# A minibinder for a DUF493 domain-containing protein

Target, a DUF493 domain-containing protein (possibly one domain of it) from a Verrucomicrobiota bacterium: MSEELKFPVVAHHRIIVNAEGRDDAQTKALFEGFDLVAPVTEANTSSGGKYVSYSLSVRFKDRAEMAKFDEQLKRVPGLKMVL

Starting binder, 64 residues: NPEFEEYMKKLKEFAKKVEKSIGKDLSFEEVKDLVELFVGNPEPFSEKELDEMAEKVLELLKEQ

The site on the target comprised strand residues Arg14, Ile16, Asn44, Thr45, Tyr51 to Ser53 and Lys80 to Val82, along with Leu83 and the loop from Ser46 to Lys50. The binder's first helix lay along the target's Lys80, Met81 and Leu83, while its second helix covered Ile16, Tyr51 and the loop.

Every statement about binding here rests on computer prediction, as does every structure; nothing was measured. Each mutant was compared with the parent, the best design up to that point, and all mutations were in the binder.

## Position 33 and the Ser46–Lys50 loop

Tryptophan in place of Asp33 was expected to reduce affinity sharply. In helix 2, the aspartate had hydrogen-bonded to the target's Ser46 and the backbone of Gly48, and rested against Tyr51. The mutant could not be placed reliably on the target. A bulky indole probably suited this small polar niche poorly.

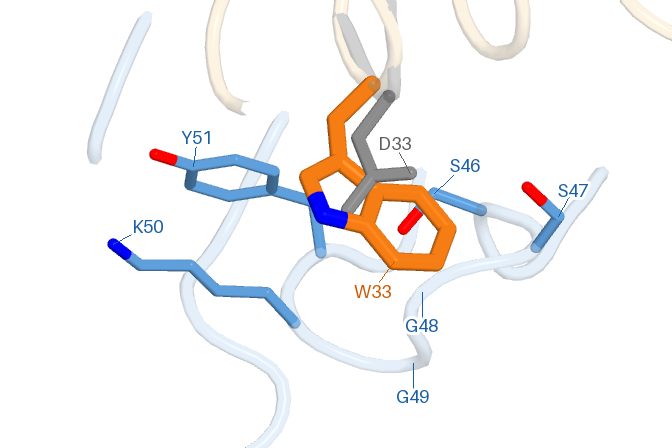
Tryptophan in place of Asp33, overlaid on the parent's pose near target Ser46 to Tyr51, with the old side chain gray, the new one orange and target residues blue. In every panel, a dashed line is a polar contact in that particular model; the description keeps to bonds found in a majority of the models.

Glutamine in place of Asp33 was expected to enhance affinity. It kept the aspartate's contacts and added hydrogen bonds to the target backbone at Gly49 and Lys50. Glutamine is longer, and its amide can both donate and accept hydrogen bonds, which likely let it engage more of the loop. This mutant became the parent.

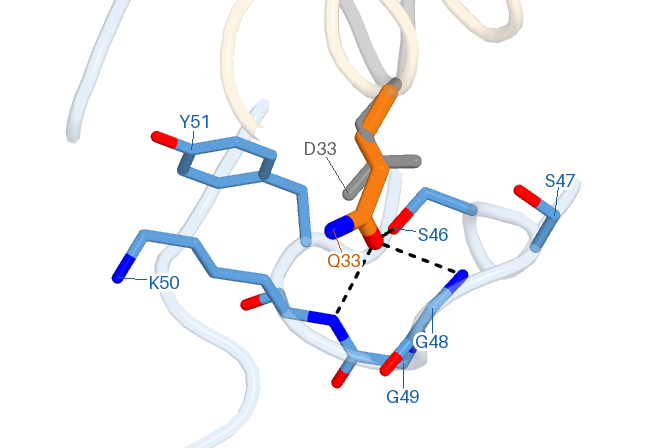
Glutamine in place of Asp33, beside target Ser46 to Tyr51.

## The helices against the target's strands

With tyrosine in place of Val18 and methionine in place of Ile22, the predicted effect was strongly negative. These helix 1 residues had touched the target's Met81 and Lys80, respectively, and the mutant had no trustworthy binding pose. A larger ring or a more flexible chain may have spoiled the fit, but the mutations could not be judged separately.

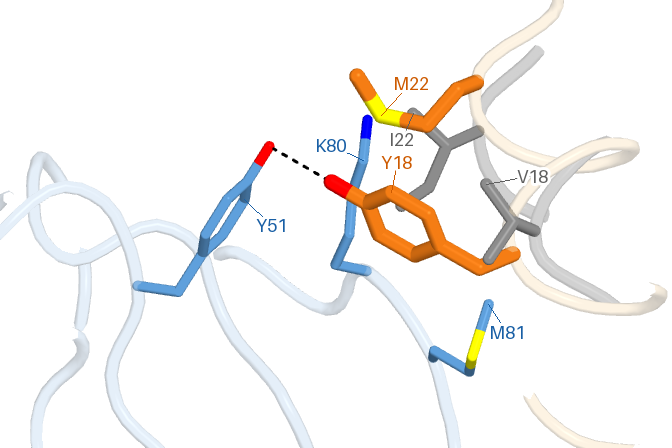
Tyrosine in place of Val18 and methionine in place of Ile22, with target Tyr51, Lys80 and Met81.

Methionine in place of Glu29, together with valine in place of Leu37, was expected to hurt. Glu29 had only grazed the target's Gly48, and methionine found no lasting partner. Leu37 had been central, touching the target's Ile16, Asn44, Ser46 and Tyr51 to Ser53, while its backbone hydrogen-bonded to Arg14. The shorter valine retained only Ile16, Ser46 and Tyr51. That loss was a plausible cause, though it was not isolated.

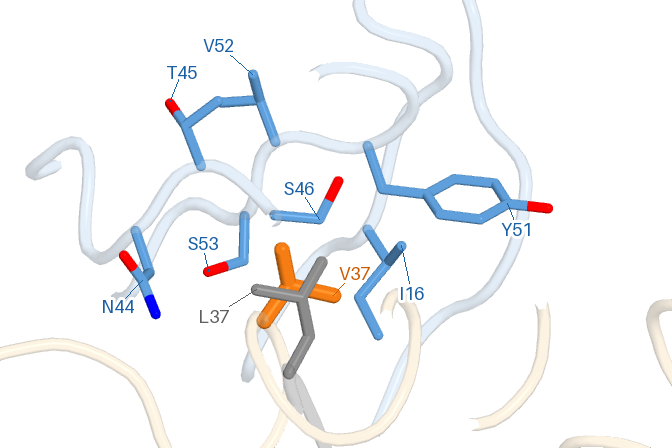
Valine in place of Leu37, among target Ile16, Asn44 to Ser46 and Tyr51 to Ser53.

Leucine in place of Ile22 was expected to reduce affinity. Both isomers lay against the target's Lys80, so the contacts did not explain the difference. The position of the side chain's branch may have mattered.

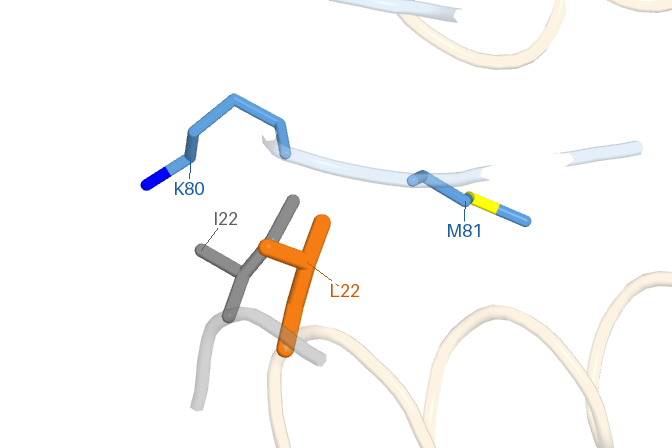
Leucine in place of Ile22, next to target Lys80 and Met81.

The predicted effect was negative for aspartate in place of Glu30 combined with asparagine in place of Leu37. Asp30 preserved the salt bridge to the target's Lys50. Asn37 still touched Ile16 and Ser53 and formed hydrogen bonds to Ser53, but gave up leucine's other contacts. The binder's Pro42 came against target Asn44, while Gly40 lost its backbone hydrogen bond to that residue. New polar bonds may have been a poor trade for nonpolar coverage, although Asp30 could also have contributed.

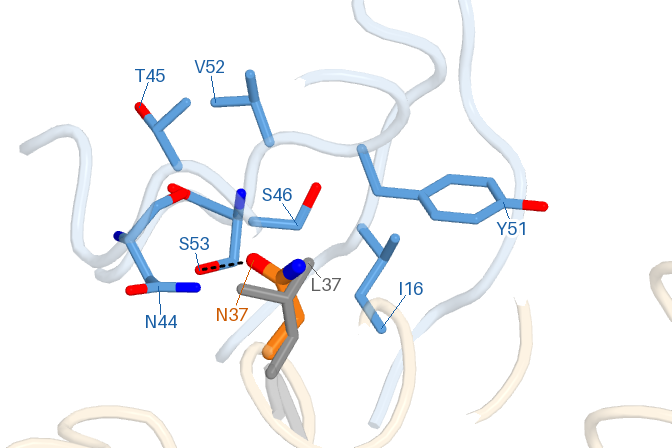
Asparagine in place of Leu37, with target Ile16, Asn44 to Ser46 and Tyr51 to Ser53.

## Along the face of helix 2

Tryptophan in place of Glu30 was expected to hurt badly. The glutamate had lain against the target's Lys50 and paired with its positive charge. No dependable pose emerged for the mutant, possibly because tryptophan removed the salt bridge while adding considerable bulk.

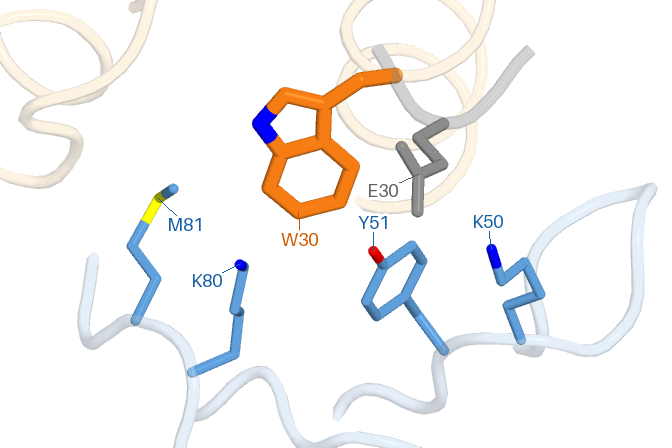
Tryptophan in place of Glu30, near target Lys50, Tyr51, Lys80 and Met81.

For valine in place of Leu34, the predicted effect was large and negative. Leucine had made nonpolar contact with the target's Ile16 and Tyr51, whereas the mutant's position on the target was uncertain. Valine is shorter and less favorable in a helix, so it may have both underfilled this spot and weakened helix 2.

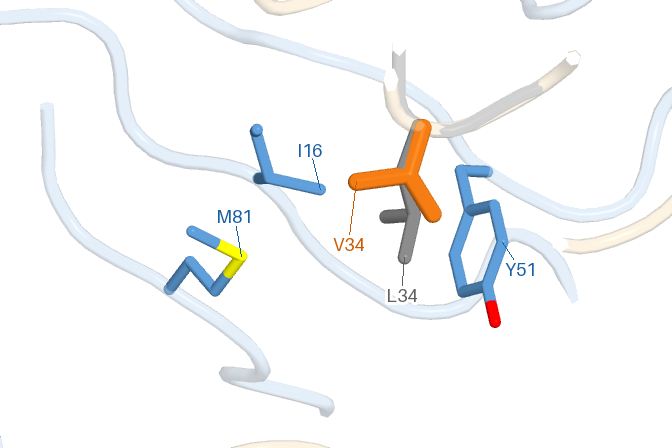
Valine in place of Leu34, with target Ile16, Tyr51 and Met81.

Aspartate in place of Val39 was expected to reduce affinity greatly. The valine, at the end of helix 2, had only brushed the target's Arg14. Although an acid near an arginine might look attractive, the mutant yielded no credible complex. So faint a contact did not explain the result; the charge may have disturbed the binder's own packing.

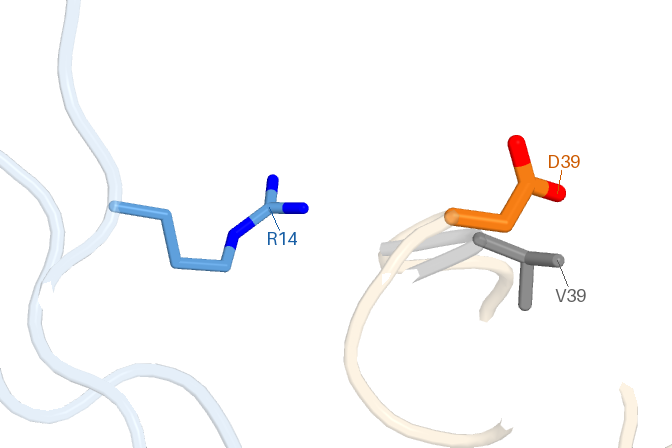
Aspartate in place of Val39, near target Arg14.

Arginine in place of Glu36 had a strongly negative predicted effect. Glutamate had hydrogen-bonded to the target's Ser47, including its backbone, while arginine made no persistent contact. The binder's Gln33 also lost its hold on Ser46 and its bond to the Gly48 backbone, though Ser21 gained a bond to the backbone of target Lys80. A carboxylate accepts hydrogen bonds and arginine's guanidinium donates them, which suggested that this spot needed an acceptor.

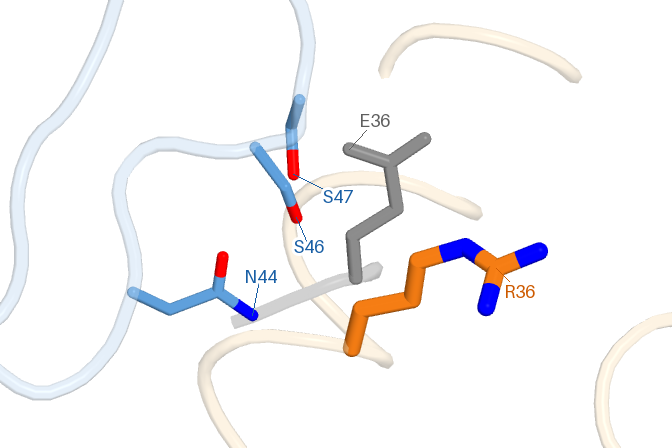
Arginine in place of Glu36, beside target Asn44, Ser46 and Ser47.

Threonine in place of Gln33 was expected to hurt substantially. Glutamine had bonded to the target's Ser46 and the backbone from Gly48 to Lys50, and without it the binding pose could not be established. Threonine is polar but short and branched, so it probably could not reach the same partners.

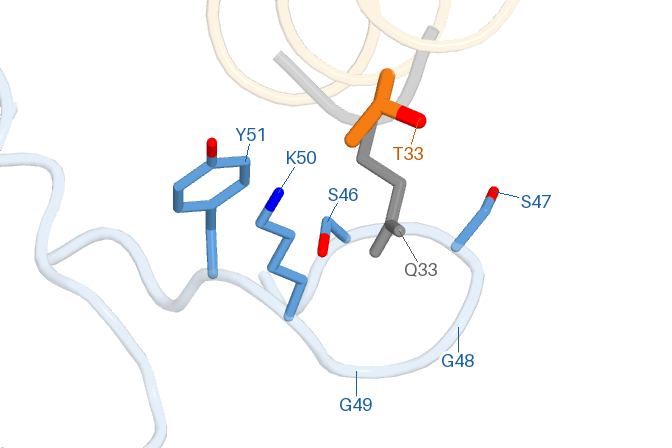
Threonine in place of Gln33, facing target Ser46 to Tyr51.

Phenylalanine in place of Leu37 was expected to lower affinity. It touched the same target residues as leucine, and the binder's Glu36 gained contact with Ser46. However, the backbone hydrogen bonds from binder Phe38 to target Arg14 and from binder Gly40 to target Asn44 disappeared. The larger ring may have nudged the end of the helix out of position.

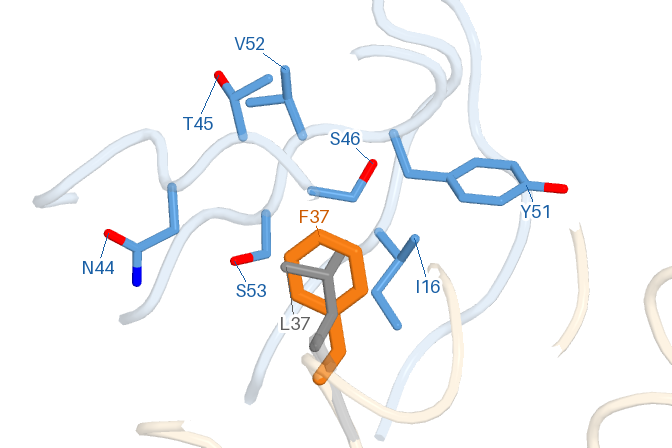
Phenylalanine in place of Leu37, among target Ile16, Asn44 to Ser46 and Tyr51 to Ser53.

## Around target Asn44–Ser47

Tyrosine in place of Pro42 was expected to help. In the loop after helix 2, proline had made no sustained contact with the target, whereas tyrosine hydrogen-bonded to the backbone of Thr45. Its long side chain and hydroxyl probably extended the interface along this edge. The mutant was kept as the new parent.

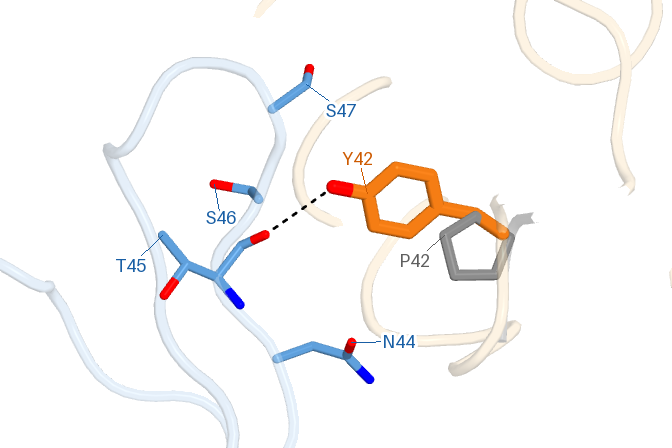
Tyrosine in place of Pro42, alongside target Asn44 to Ser47.

With threonine in place of Glu36, a large drop in affinity was expected. The bonds to the target's Ser47 vanished, and threonine formed no stable replacement. The binder's Gln33 gave up Ser46 and its Gly48 backbone bond, instead touching Gly49 and bonding to the Tyr51 backbone. Threonine can accept a hydrogen bond, so glutamate's length or charge seemed to matter as well.

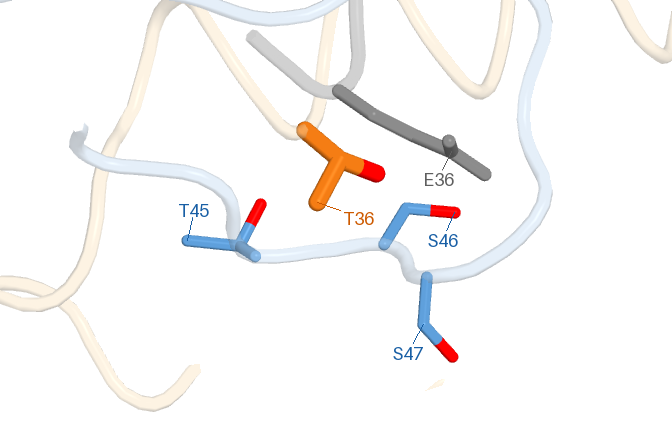
Threonine in place of Glu36, near target Thr45 to Ser47.

## Helix 1 and the body of the binder

The predicted effect of leucine in place of Ile22 plus isoleucine in place of Leu50 was strongly negative. Leu22 again touched the target's Lys80, and the binder's position 50, in helix 3, had no regular target contact before or after. The only gain was binder Asn41 against target Asn44, so the contacts left the outcome unexplained. Leu22 alone had been unfavorable in an earlier parent, and Ile50 may have added strain within the binder.

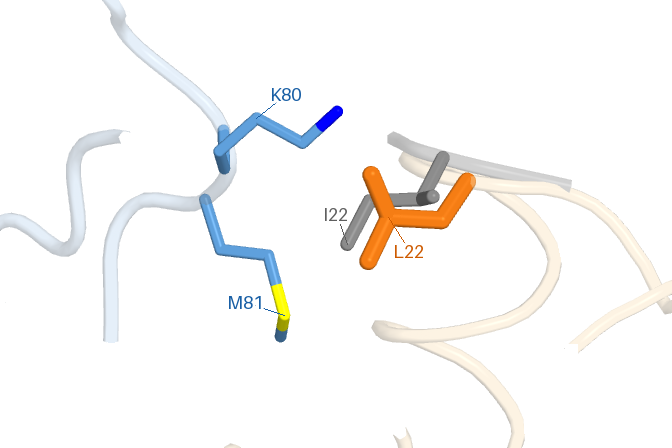
Leucine in place of Ile22, with target Lys80 and Met81.

Proline in place of Lys12, along with valine in place of Glu19, was expected to enhance affinity. Neither helix 1 position held a target contact, before or after, but the binder's Tyr42 newly rested against target Ser47. Any benefit was presumably indirect and could not be assigned to either mutation, and proline is usually disruptive within a helix. Both mutations were carried forward in the new parent.

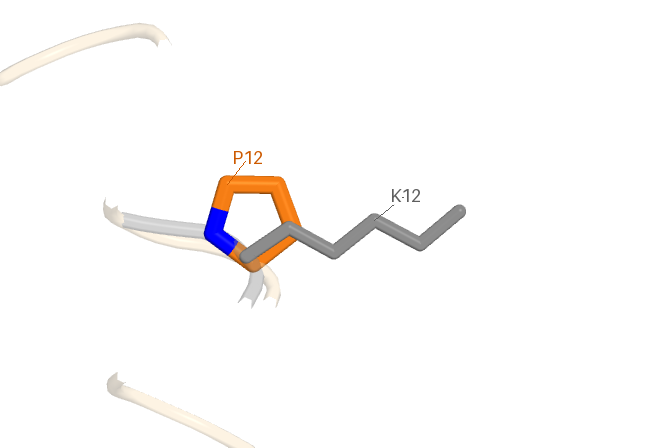
Proline in place of Lys12, with no target residue close enough to draw.

## The edges of the interface

Glutamine in place of Tyr42 was expected to hurt severely. In this parent, tyrosine lay across the target's Asn44, Ser46 and Ser47 and hydrogen-bonded to the backbone of Thr45 and Ser47. Glutamine maintained none of this, and binder Gly40 lost its backbone bond to Asn44. Polarity alone appeared insufficient without the ring's surface and reach.

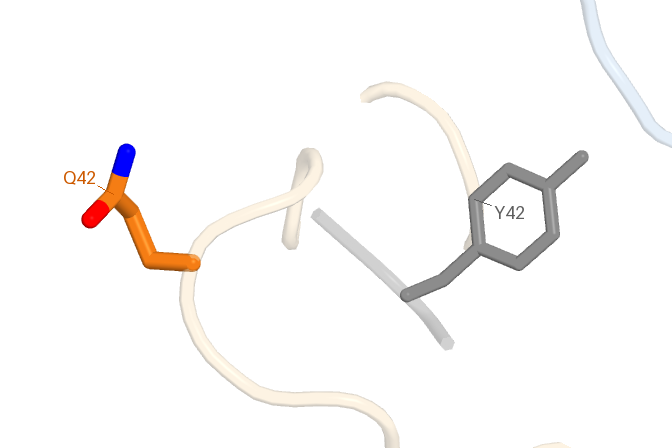
Glutamine in place of Tyr42, with the parent overlaid on the mutant's pose and no target residue close enough to draw.

Arginine in place of Glu36, tried in this newer parent, was expected to reduce affinity steeply. It merely skimmed the target's Ser46, leaving Ser47 without glutamate's bonds. The binder's Gln33 lost its packing against Ser46 and its Gly48 backbone bond, and Glu30 lost close packing with target Lys50, while binder Lys17 gained contact with Met81. As Gln33 had shifted with every replacement of Glu36, the two probably gripped the loop together.

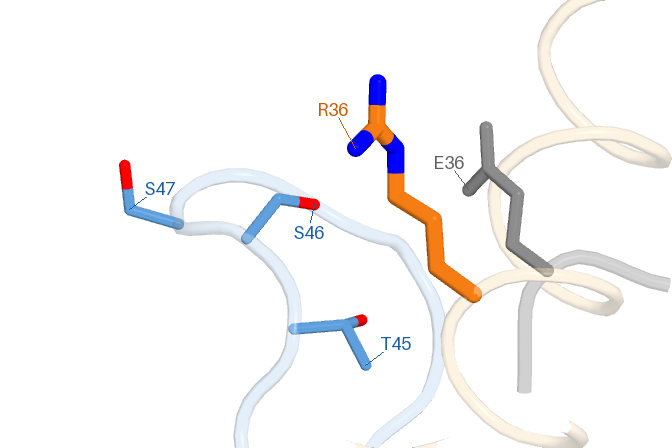
Arginine in place of Glu36, next to target Thr45 to Ser47.

For isoleucine in place of Phe14, the predicted effect was heavily negative. The helix 1 phenylalanine had covered the target's Met81 and Leu83, and the mutant could not be positioned with any certainty. Isoleucine is also hydrophobic, but likely lacked the breadth to span both.

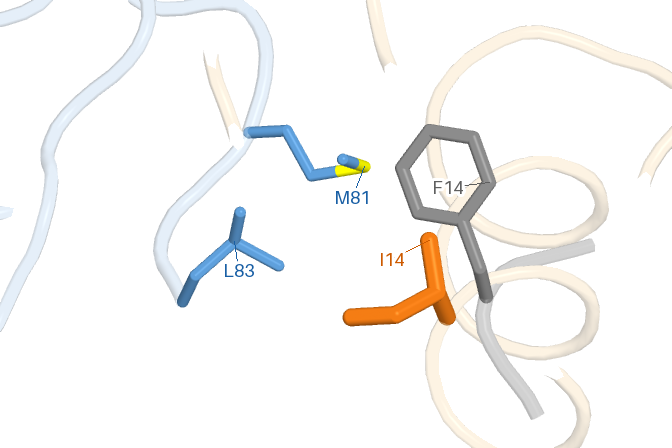
Isoleucine in place of Phe14, with target Met81 and Leu83.

## What the predictions favored

The best design carried proline in place of Lys12, valine in place of Glu19, glutamine in place of Asp33 and tyrosine in place of Pro42. It had a confidently modelled interface and was expected to bind much better than the starting design.

Its sequence: NPEFEEYMKKLPEFAKKVVKSIGKDLSFEEVKQLVELFVGNYEPFSEKELDEMAEKVLELLKEQ

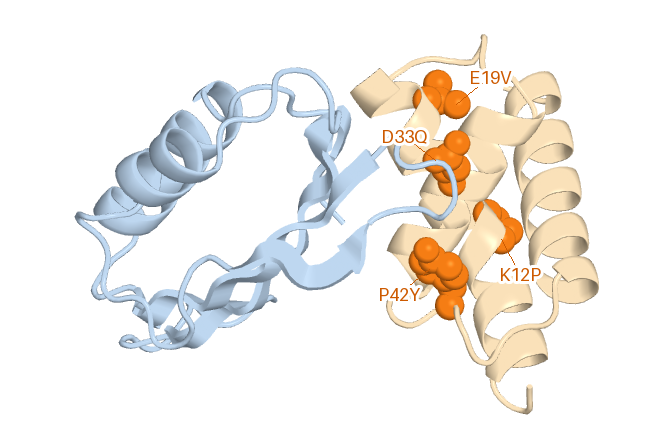
The whole final complex, with the target pale blue, the binder pale orange and side chains that differ from the start as orange spheres.

The predictions favored closely fitting nonpolar side chains against the target's hydrophobic surface: binder Leu34 and Leu37 over Ile16 and Tyr51, aromatic Phe14 over Met81 and Leu83, and Val18 and Ile22 beside Met81 and Lys80. Backbone hydrogen bonds from binder Leu37 and Phe38 to target Arg14, and from Gly40 to Asn44, also appeared worth preserving.

Around the target's loop, they favored polar side chains with reach: a glutamine at binder position 33 for Ser46 and the Gly48–Lys50 backbone, a glutamate at 36 for Ser47, an acid at 30 for Lys50, and a tyrosine at 42 along Asn44–Ser47.

They disfavored tryptophan at binder positions 30 and 33, threonine at 33 and 36, arginine at 36, aspartate at 39 and glutamine at 42. Even conservative hydrophobic swaps at 14, 22, 34 and 37 were expected to hurt, suggesting that this target asked for a particular shape as well as the matching chemistry.